# What one helicase surface asks of a small helical binder

The target here is an RNA helicase from an animal, possibly one domain of the full protein. RNA helicases use ATP to remodel RNA.

Target sequence: MEVFVDDETKLTLHGLQQYYCKLKDSEKNRKLFDLLDVLEFNQVVIFVKSVNRCVALSQLLVEQNFPAIAIHRGMTQEERLSRYQQFKDFQRRILVATNLFGRGMDIERVNIVFNYDMPEDSDTYLHRVARAGRFGTKGLAITFVSDETDAKTLNEVQDRFEVNVAELPDEIDISSYIEQSR

The site is mostly helical: D25 and N29, then V51 through R53, V55 through L60, E63 and Q64, with S50 and Y116 contributing from loops. It mixes a greasy patch (V55, A56, L57, L60) with polar and charged neighbors (N52, R53, Q59, E63).

The binder is a 63-residue helical miniprotein. The model had no confident placement for it at the outset.

Starting binder sequence: QNYFIFLLIFIFKYADFLDEGEVREFFELYREFREEGPYTREEFEEIFREFFDLLREFIRRNQ

All structures and binding outcomes below came from a structure prediction model, and nothing was measured in a lab. Each candidate is compared with the best design so far.

## 1. I9L and F27M

This candidate carried I9L in helix 1 and F27M in helix 2, and it was predicted to bind the target more readily than the start. It became the best design so far. There was no trusted earlier pose to compare with, but in the new one the binder's L9 sat against the target's L60, and M27 lay against V55 and Q59. Flexible, nonpolar side chains probably suit this patch, though the two mutations can't be separated.

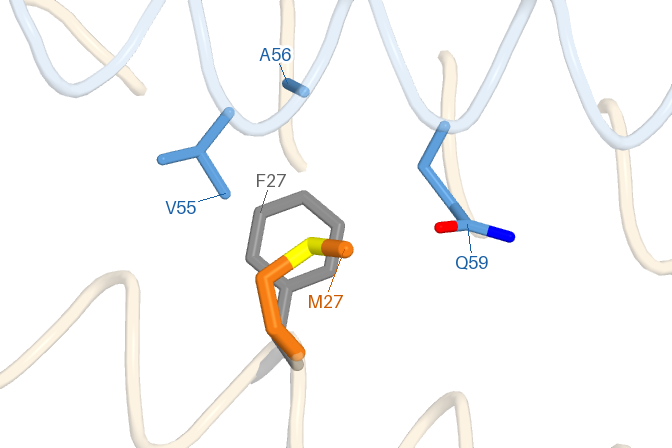
Close-up of F27M, with the old side chain in gray, the new one in orange, and the target's V55, A56 and Q59 in blue. Dashes in these pictures mark polar contacts in a single prediction; the description keeps to bonds found in a majority of the models.

## 2. L8A and M27L

With L8A in helix 1 and M27L in helix 2, the predicted association with the target seemed to deteriorate, so the best design so far stayed. L8 had packed against the target's Q59, L60 and E63, and M27 against V55 and Q59. The model no longer gave a placement it trusted. Both mutations trimmed side chains at the interface, so lost packing is a plausible reason, but the pair doesn't say which one mattered.

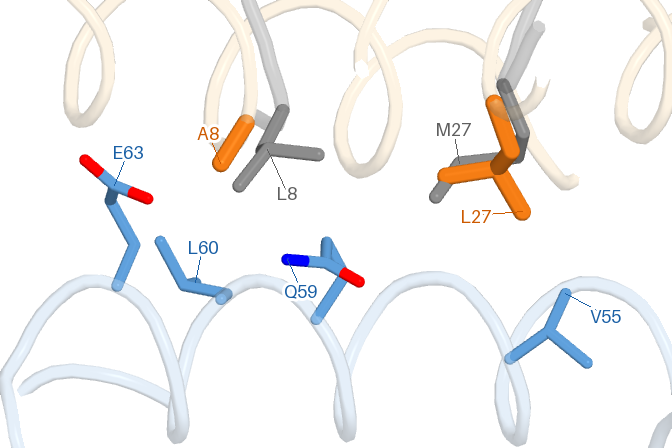
Close-up of L8A and M27L, with the target's V55, Q59, L60 and E63.

## 3. I5V and F12V

With I5V and F12V, both in helix 1, the binder was predicted to rank far below the best design so far, which was kept. I5 had rested on the target's Q64, while F12 had reached R53, A56, L57 and Y116. Again no confident pose came back. Valine is much smaller than phenylalanine and has no ring, so F12V probably left a gap, but I5V can't be cleared.

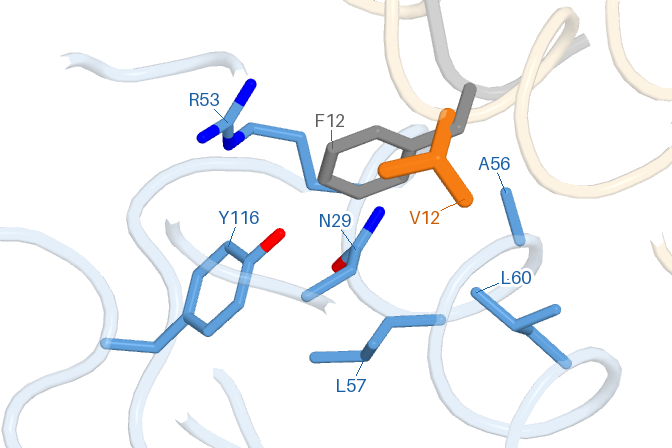
Close-up of F12V, with the target's N29, R53, A56, L57, L60 and Y116.

## 4. L8A and I11L

L8A returned, this time with I11L, also in helix 1, and the binder was now predicted to bind the target far more readily. This became the best design so far. A8 still packed on the target's Q59 and L60 but gave up E63. L11 packed on A56, which I11 had only grazed. Elsewhere, the side chain of N2 gained a hydrogen bond to the backbone of E63 and V23 gained packing on V55, while D16 lost a salt bridge with K49 and R34 lost its packing on E63. Leucine's different branching may have suited A56 better, but the pair shares the credit. L8A was evidently tolerable in this setting.

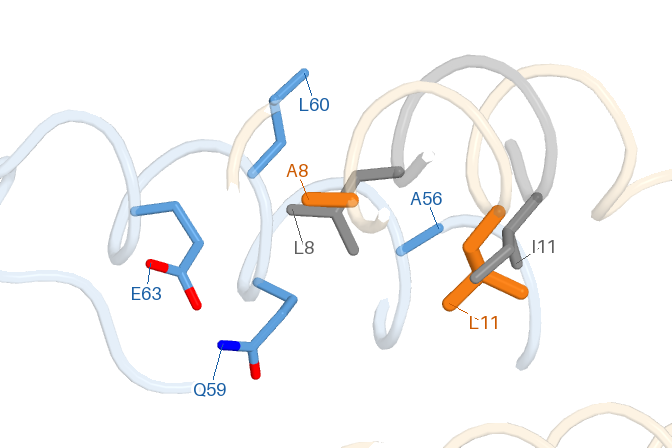
Close-up of L8A and I11L, with the target's A56, Q59, L60 and E63.

## 5. I5F and L7M

With I5F and L7M in helix 1, the predicted association seemed to deteriorate badly, and the best design so far stayed. F5 kept I5's packing on the target's E63 and Q64 and added L60. Position 7 had no lasting target contact before or after. What disappeared was N2's hydrogen bonding to E63, both to its backbone and to its side chain. The bulkier ring may have disturbed that nearby polar contact.

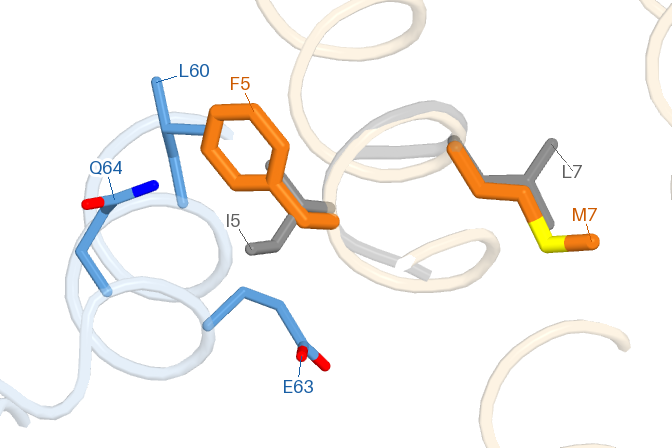
Close-up of I5F and L7M, with the target's L60, E63 and Q64.

## 6. I5F and F6R

With I5F and F6R, again in helix 1, the binder was predicted to rank below the best design so far, which was retained. F5 touched even more of the target, packing on F33 and L60 as well as E63 and Q64. Position 6 made no steady contact either way. N2 lost its hydrogen bond to the E63 side chain. Extra greasy contact apparently didn't make up for the other changes.

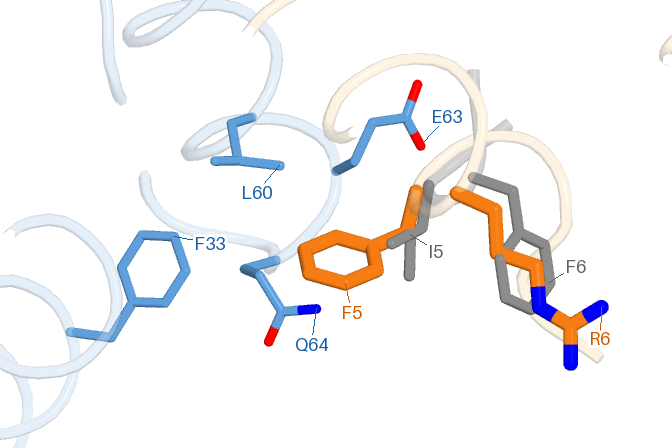
Close-up of I5F and F6R, with the target's F33, L60, E63 and Q64.

## 7. D16M and D19T

This candidate carried D16M, at the end of helix 1, and D19T, in the loop after it. It was predicted to bind the target far less readily, so neither mutation was carried forward. D16 had formed a salt bridge with the target's R53, despite sitting near the like-charged D25, and D19 had lightly touched N52. The model lost confidence in the pose. Methionine has no charge to pair with R53, which is a likely reason, though D19T came along too.

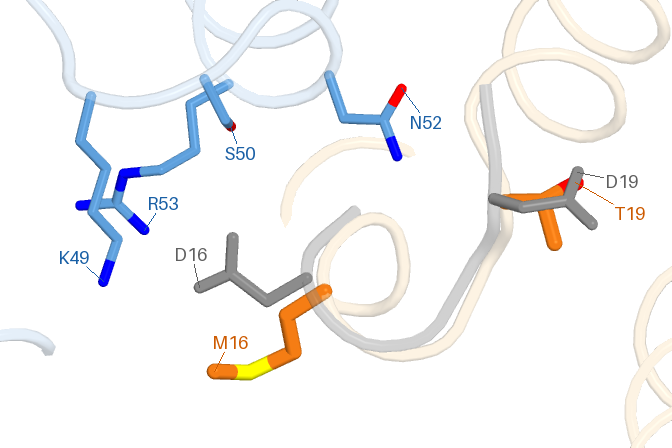
Close-up of D16M and D19T, the variant laid onto the earlier design's pose, with the target's K49, S50, N52 and R53.

## 8. D19T and Y30M

With D19T in the loop and Y30M in helix 2, the predicted association seemed to deteriorate sharply, and the best design so far held its place. T19 touched the target's N52 as lightly as D19 had. Y30 had packed on Q59 and E63 and hydrogen-bonded to E63, whereas M30 only brushed both. Methionine can't replace the tyrosine hydroxyl, so the lost polar contact probably contributed.

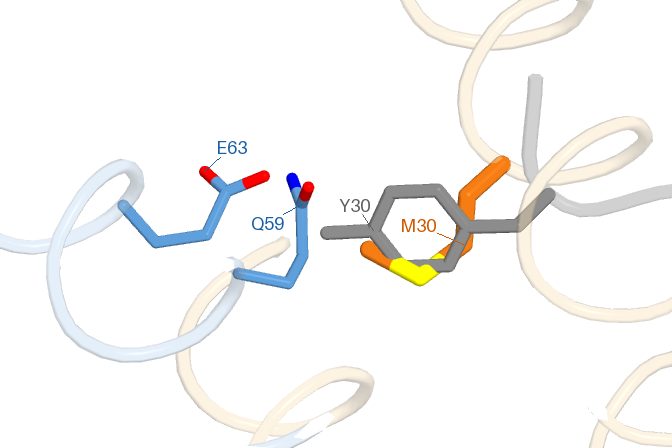
Close-up of Y30M, with the target's Q59 and E63.

## 9. F10L and D19T

With F10L in helix 1 and D19T in the loop, the binder was predicted to rank above the best design so far and took its place. The contacts don't explain why. Position 10 had no steady contact with the target before or after, and position 19 still just grazed N52. The result does suggest that D19T wasn't enough to sink the two previous candidates, which puts more suspicion on D16M and Y30M.

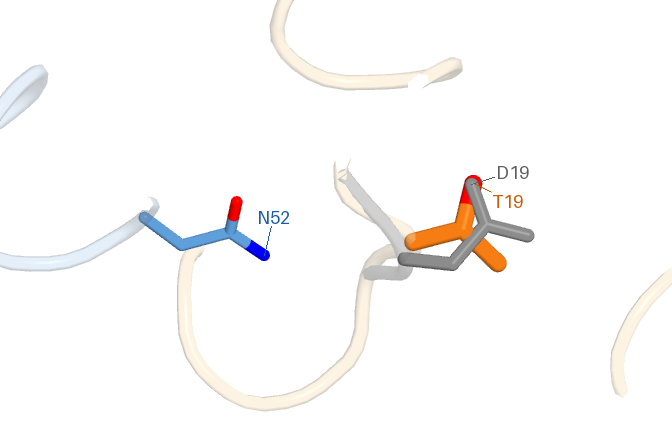
Close-up of D19T, with the target's N52.

## 10. I5F and M27L

This candidate carried I5F in helix 1 and M27L in helix 2, and it was predicted to bind the target far less readily. The best design so far remained. F5 added the target's F33 and L60 to the E63 and Q64 packing of I5, but L27 kept only Q59 and lost V55. F12 and D16 gained contacts with R53 and S50, and R34 packed on E63, yet none of that rescued the prediction. Leucine is less flexible than methionine, which may explain the lost reach.

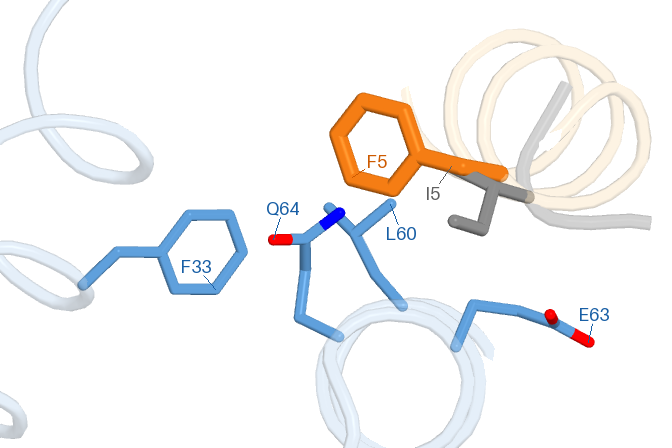
Close-up of I5F, with the target's F33, L60, E63 and Q64.

## 11. F4Y and L9I

With F4Y and L9I in helix 1, the predicted association seemed to deteriorate, and both mutations were dropped. Y4 touched the target's E63 as lightly as F4 had. L9 had packed on L60, while I9 only grazed it. Isoleucine's branching next to the backbone may fit L60 less well, though F4Y could also have played a part.

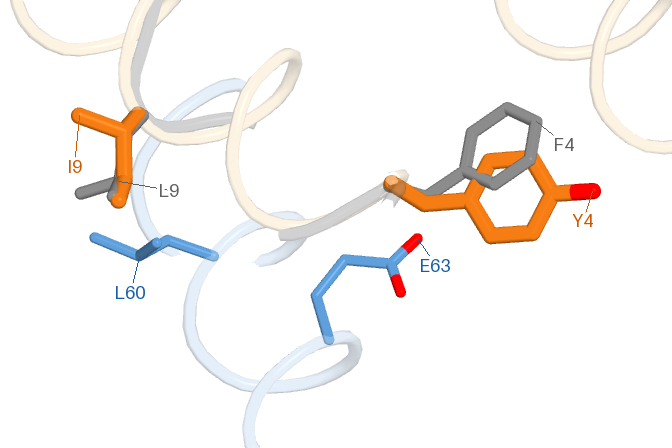
Close-up of L9I and F4Y, with the target's L60 and E63.

## 12. F4M and I5F

With F4M and I5F, neighbors in helix 1, the binder was predicted to rank below the best design so far, which stayed. Both new side chains gained packing, M4 on the target's E63 and F5 on L60, with E63 and Q64 kept. N2 lost its hydrogen bond to the E63 side chain. As before, that polar loss may have outweighed the added bulk.

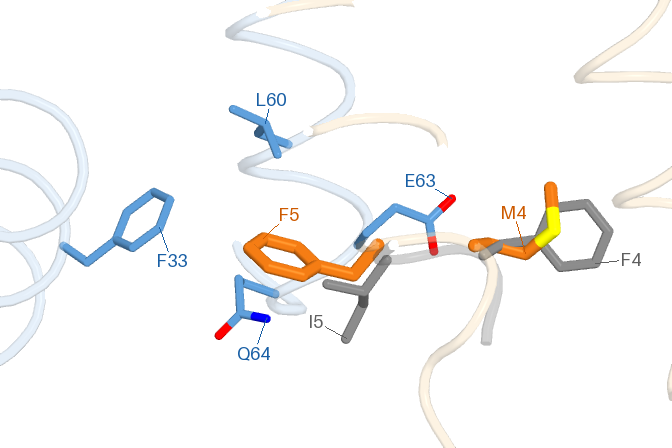
Close-up of I5F and F4M, with the target's F33, L60, E63 and Q64.

## 13. F4M and M27L

F4M in helix 1 came with M27L in helix 2, and the binder was predicted to bind the target far less readily. Nothing was carried forward. M4 touched E63 no more than F4 had, while L27 only skimmed the target's V55 and Q59, where M27 had packed. D16 gained a hydrogen bond to S50, but N2 lost its bond to the E63 backbone and A8 its packing on Q59. The weaker contact at position 27 is a reasonable suspect.

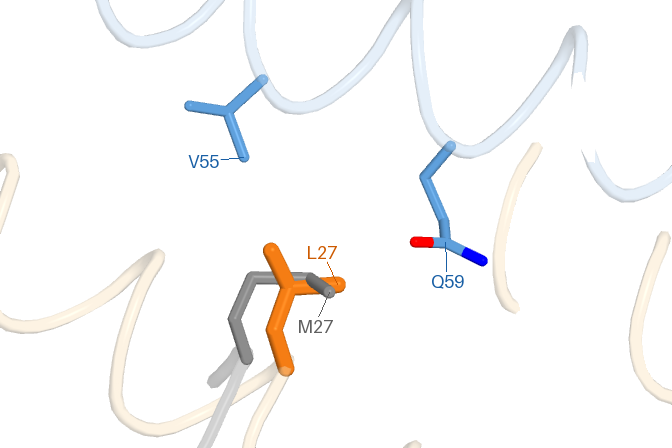
Close-up of M27L, with the target's V55 and Q59.

## 14. F4M and E25R

With F4M in helix 1 and E25R in helix 2, the predicted association seemed to deteriorate greatly, leaving the best design so far in place. M4 packed on the target's E63, but N2 lost both of its hydrogen bonds there and A8 came off Q59. Position 25 made no steady target contact in either version, so the direct contacts don't reveal what the charge reversal did.

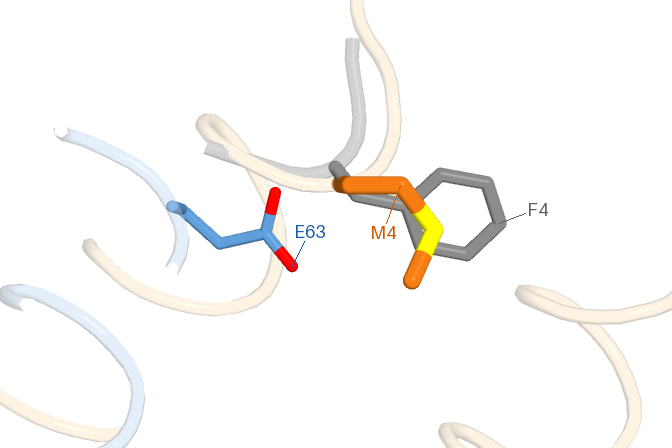
Close-up of F4M, with the target's E63.

## 15. A15V and V23L

With A15V in helix 1 and V23L in helix 2, the binder was predicted to rank about level with the best design so far, which was kept. V15 held the backbone hydrogen bond to the target's N52 and spread its packing onto R53 and A56. L23 stayed on N52 and V55. R34 gained packing on E63 while A8 lost Q59, so gains and losses may simply have canceled.

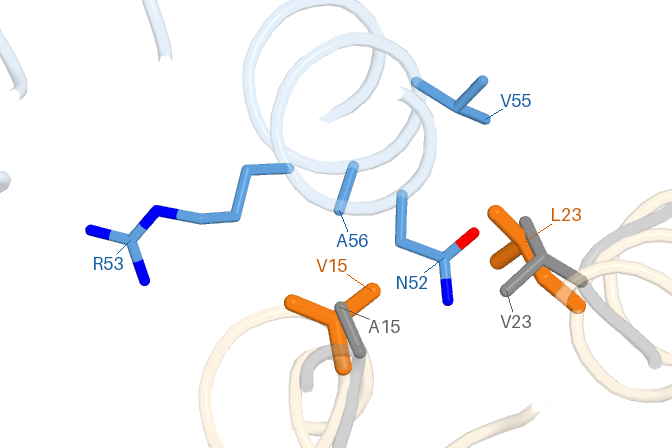
Close-up of A15V and V23L, with the target's N52, R53, V55 and A56.

## 16. F12I and E20M

This candidate carried F12I in helix 1 and E20M at the start of helix 2. It was predicted to bind the target far less readily, and the best design so far stayed. F12 had packed on the target's N29, A56, L57 and Y116, and E20 on V51. No trustworthy pose remained. Isoleucine lacks the aromatic ring, so a poorly filled pocket is a fair guess, with E20M as a possible accomplice.

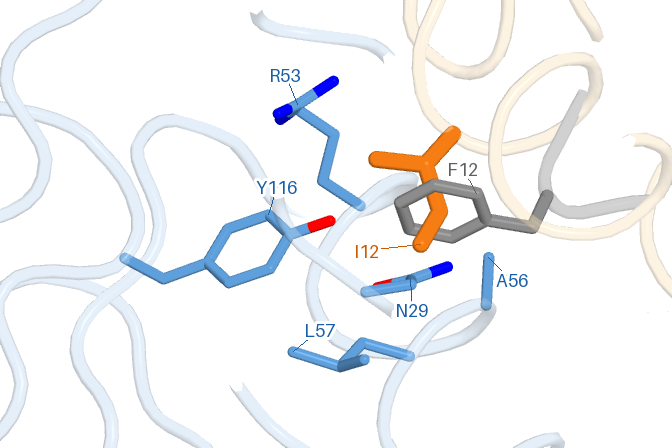
Close-up of F12I, with the target's N29, R53, A56, L57 and Y116.

## 17. Y30M and F58A

With Y30M in helix 2 and F58A in helix 3, the predicted association seemed to deteriorate, so neither was kept. M30 still packed on the target's Q59 but lost E63, including the hydrogen bond. F4 gained packing on E63, while N2 lost both its hydrogen bonds to that residue. Position 58 never touched the target steadily. Losing tyrosine's polar group again looks costly, but F58A may have mattered too.

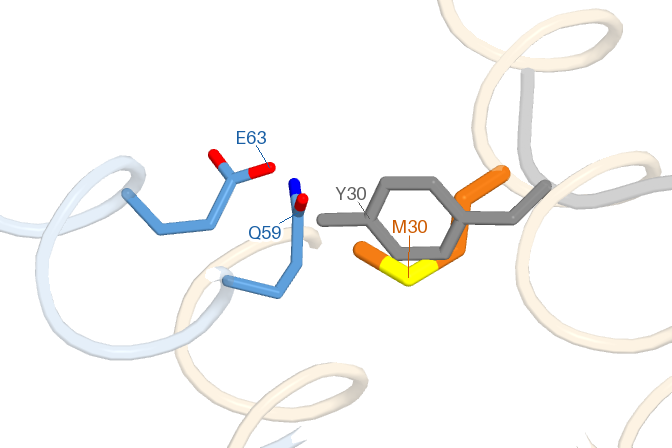
Close-up of Y30M, with the target's Q59 and E63.

## 18. E20S and V23H

With E20S and V23H, both in helix 2, the binder was predicted to rank far below the best design so far, which was not replaced. S20 lost the packing on the target's V51 and only brushed N52, while H23 kept N52 and V55. F12, A15 and D16 picked up contacts with R53 or S50, but A8 lost Q59 and L11 lost A56. Serine's short side chain probably couldn't cover V51, and a more polar histidine may not suit V55.

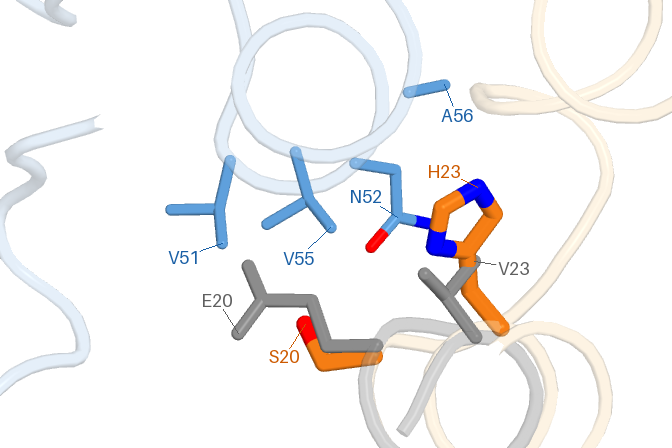
Close-up of V23H and E20S, with the target's V51, N52, V55 and A56.

## What this target wants from a binder

The overall best was the candidate with F10L and D19T, which also carried I9L, F27M, L8A and I11L. It was predicted to rank far above the start, with a confident interface.

Final binder sequence: QNYFIFLALLLFKYADFLTEGEVREFMELYREFREEGPYTREEFEEIFREFFDLLREFIRRNQ

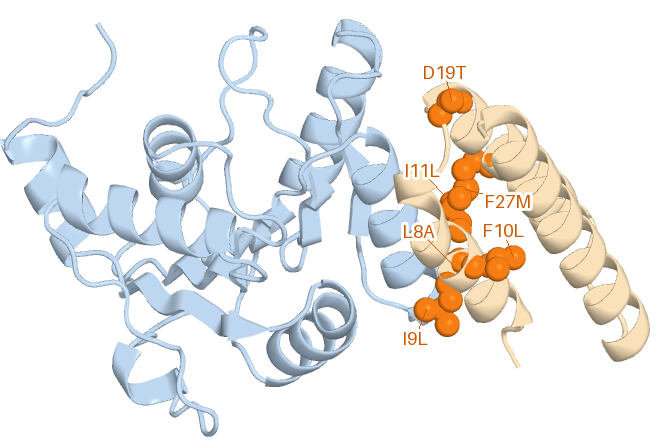
The whole final complex, with the target in pale blue, the binder in pale orange, and the side chains that differ from the start as orange spheres.

The predictions favor a nonpolar face on helix 1. Position 12 wants a large aromatic: F12 packed among N29, A56, L57 and Y116, and both valine and isoleucine came with a lost pose. Leucine served well at 9 and 11, against L60 and A56, and a small alanine was accepted at 8. Isoleucine is the safer choice at 5, since phenylalanine gained contacts yet fared worse in all four pairings.

On helix 2, methionine is favored at 27, against V55 and Q59, as leucine there fell behind three times. Position 23 took valine or leucine, while histidine came with a poor result. Position 30 wants tyrosine, which can both pack on Q59 and E63 and hydrogen-bond to E63.

The polar rim counts too. N2 and R34 engaged E63, D16 paired with R53, and E20 covered V51. It seems wise to avoid swapping D16 or E20 for methionine, or E20 for serine, and to check that any bulk added near N2 leaves its hydrogen bonds intact. Nearly all of these lessons come from paired mutations, so they're best read as leads, not rules.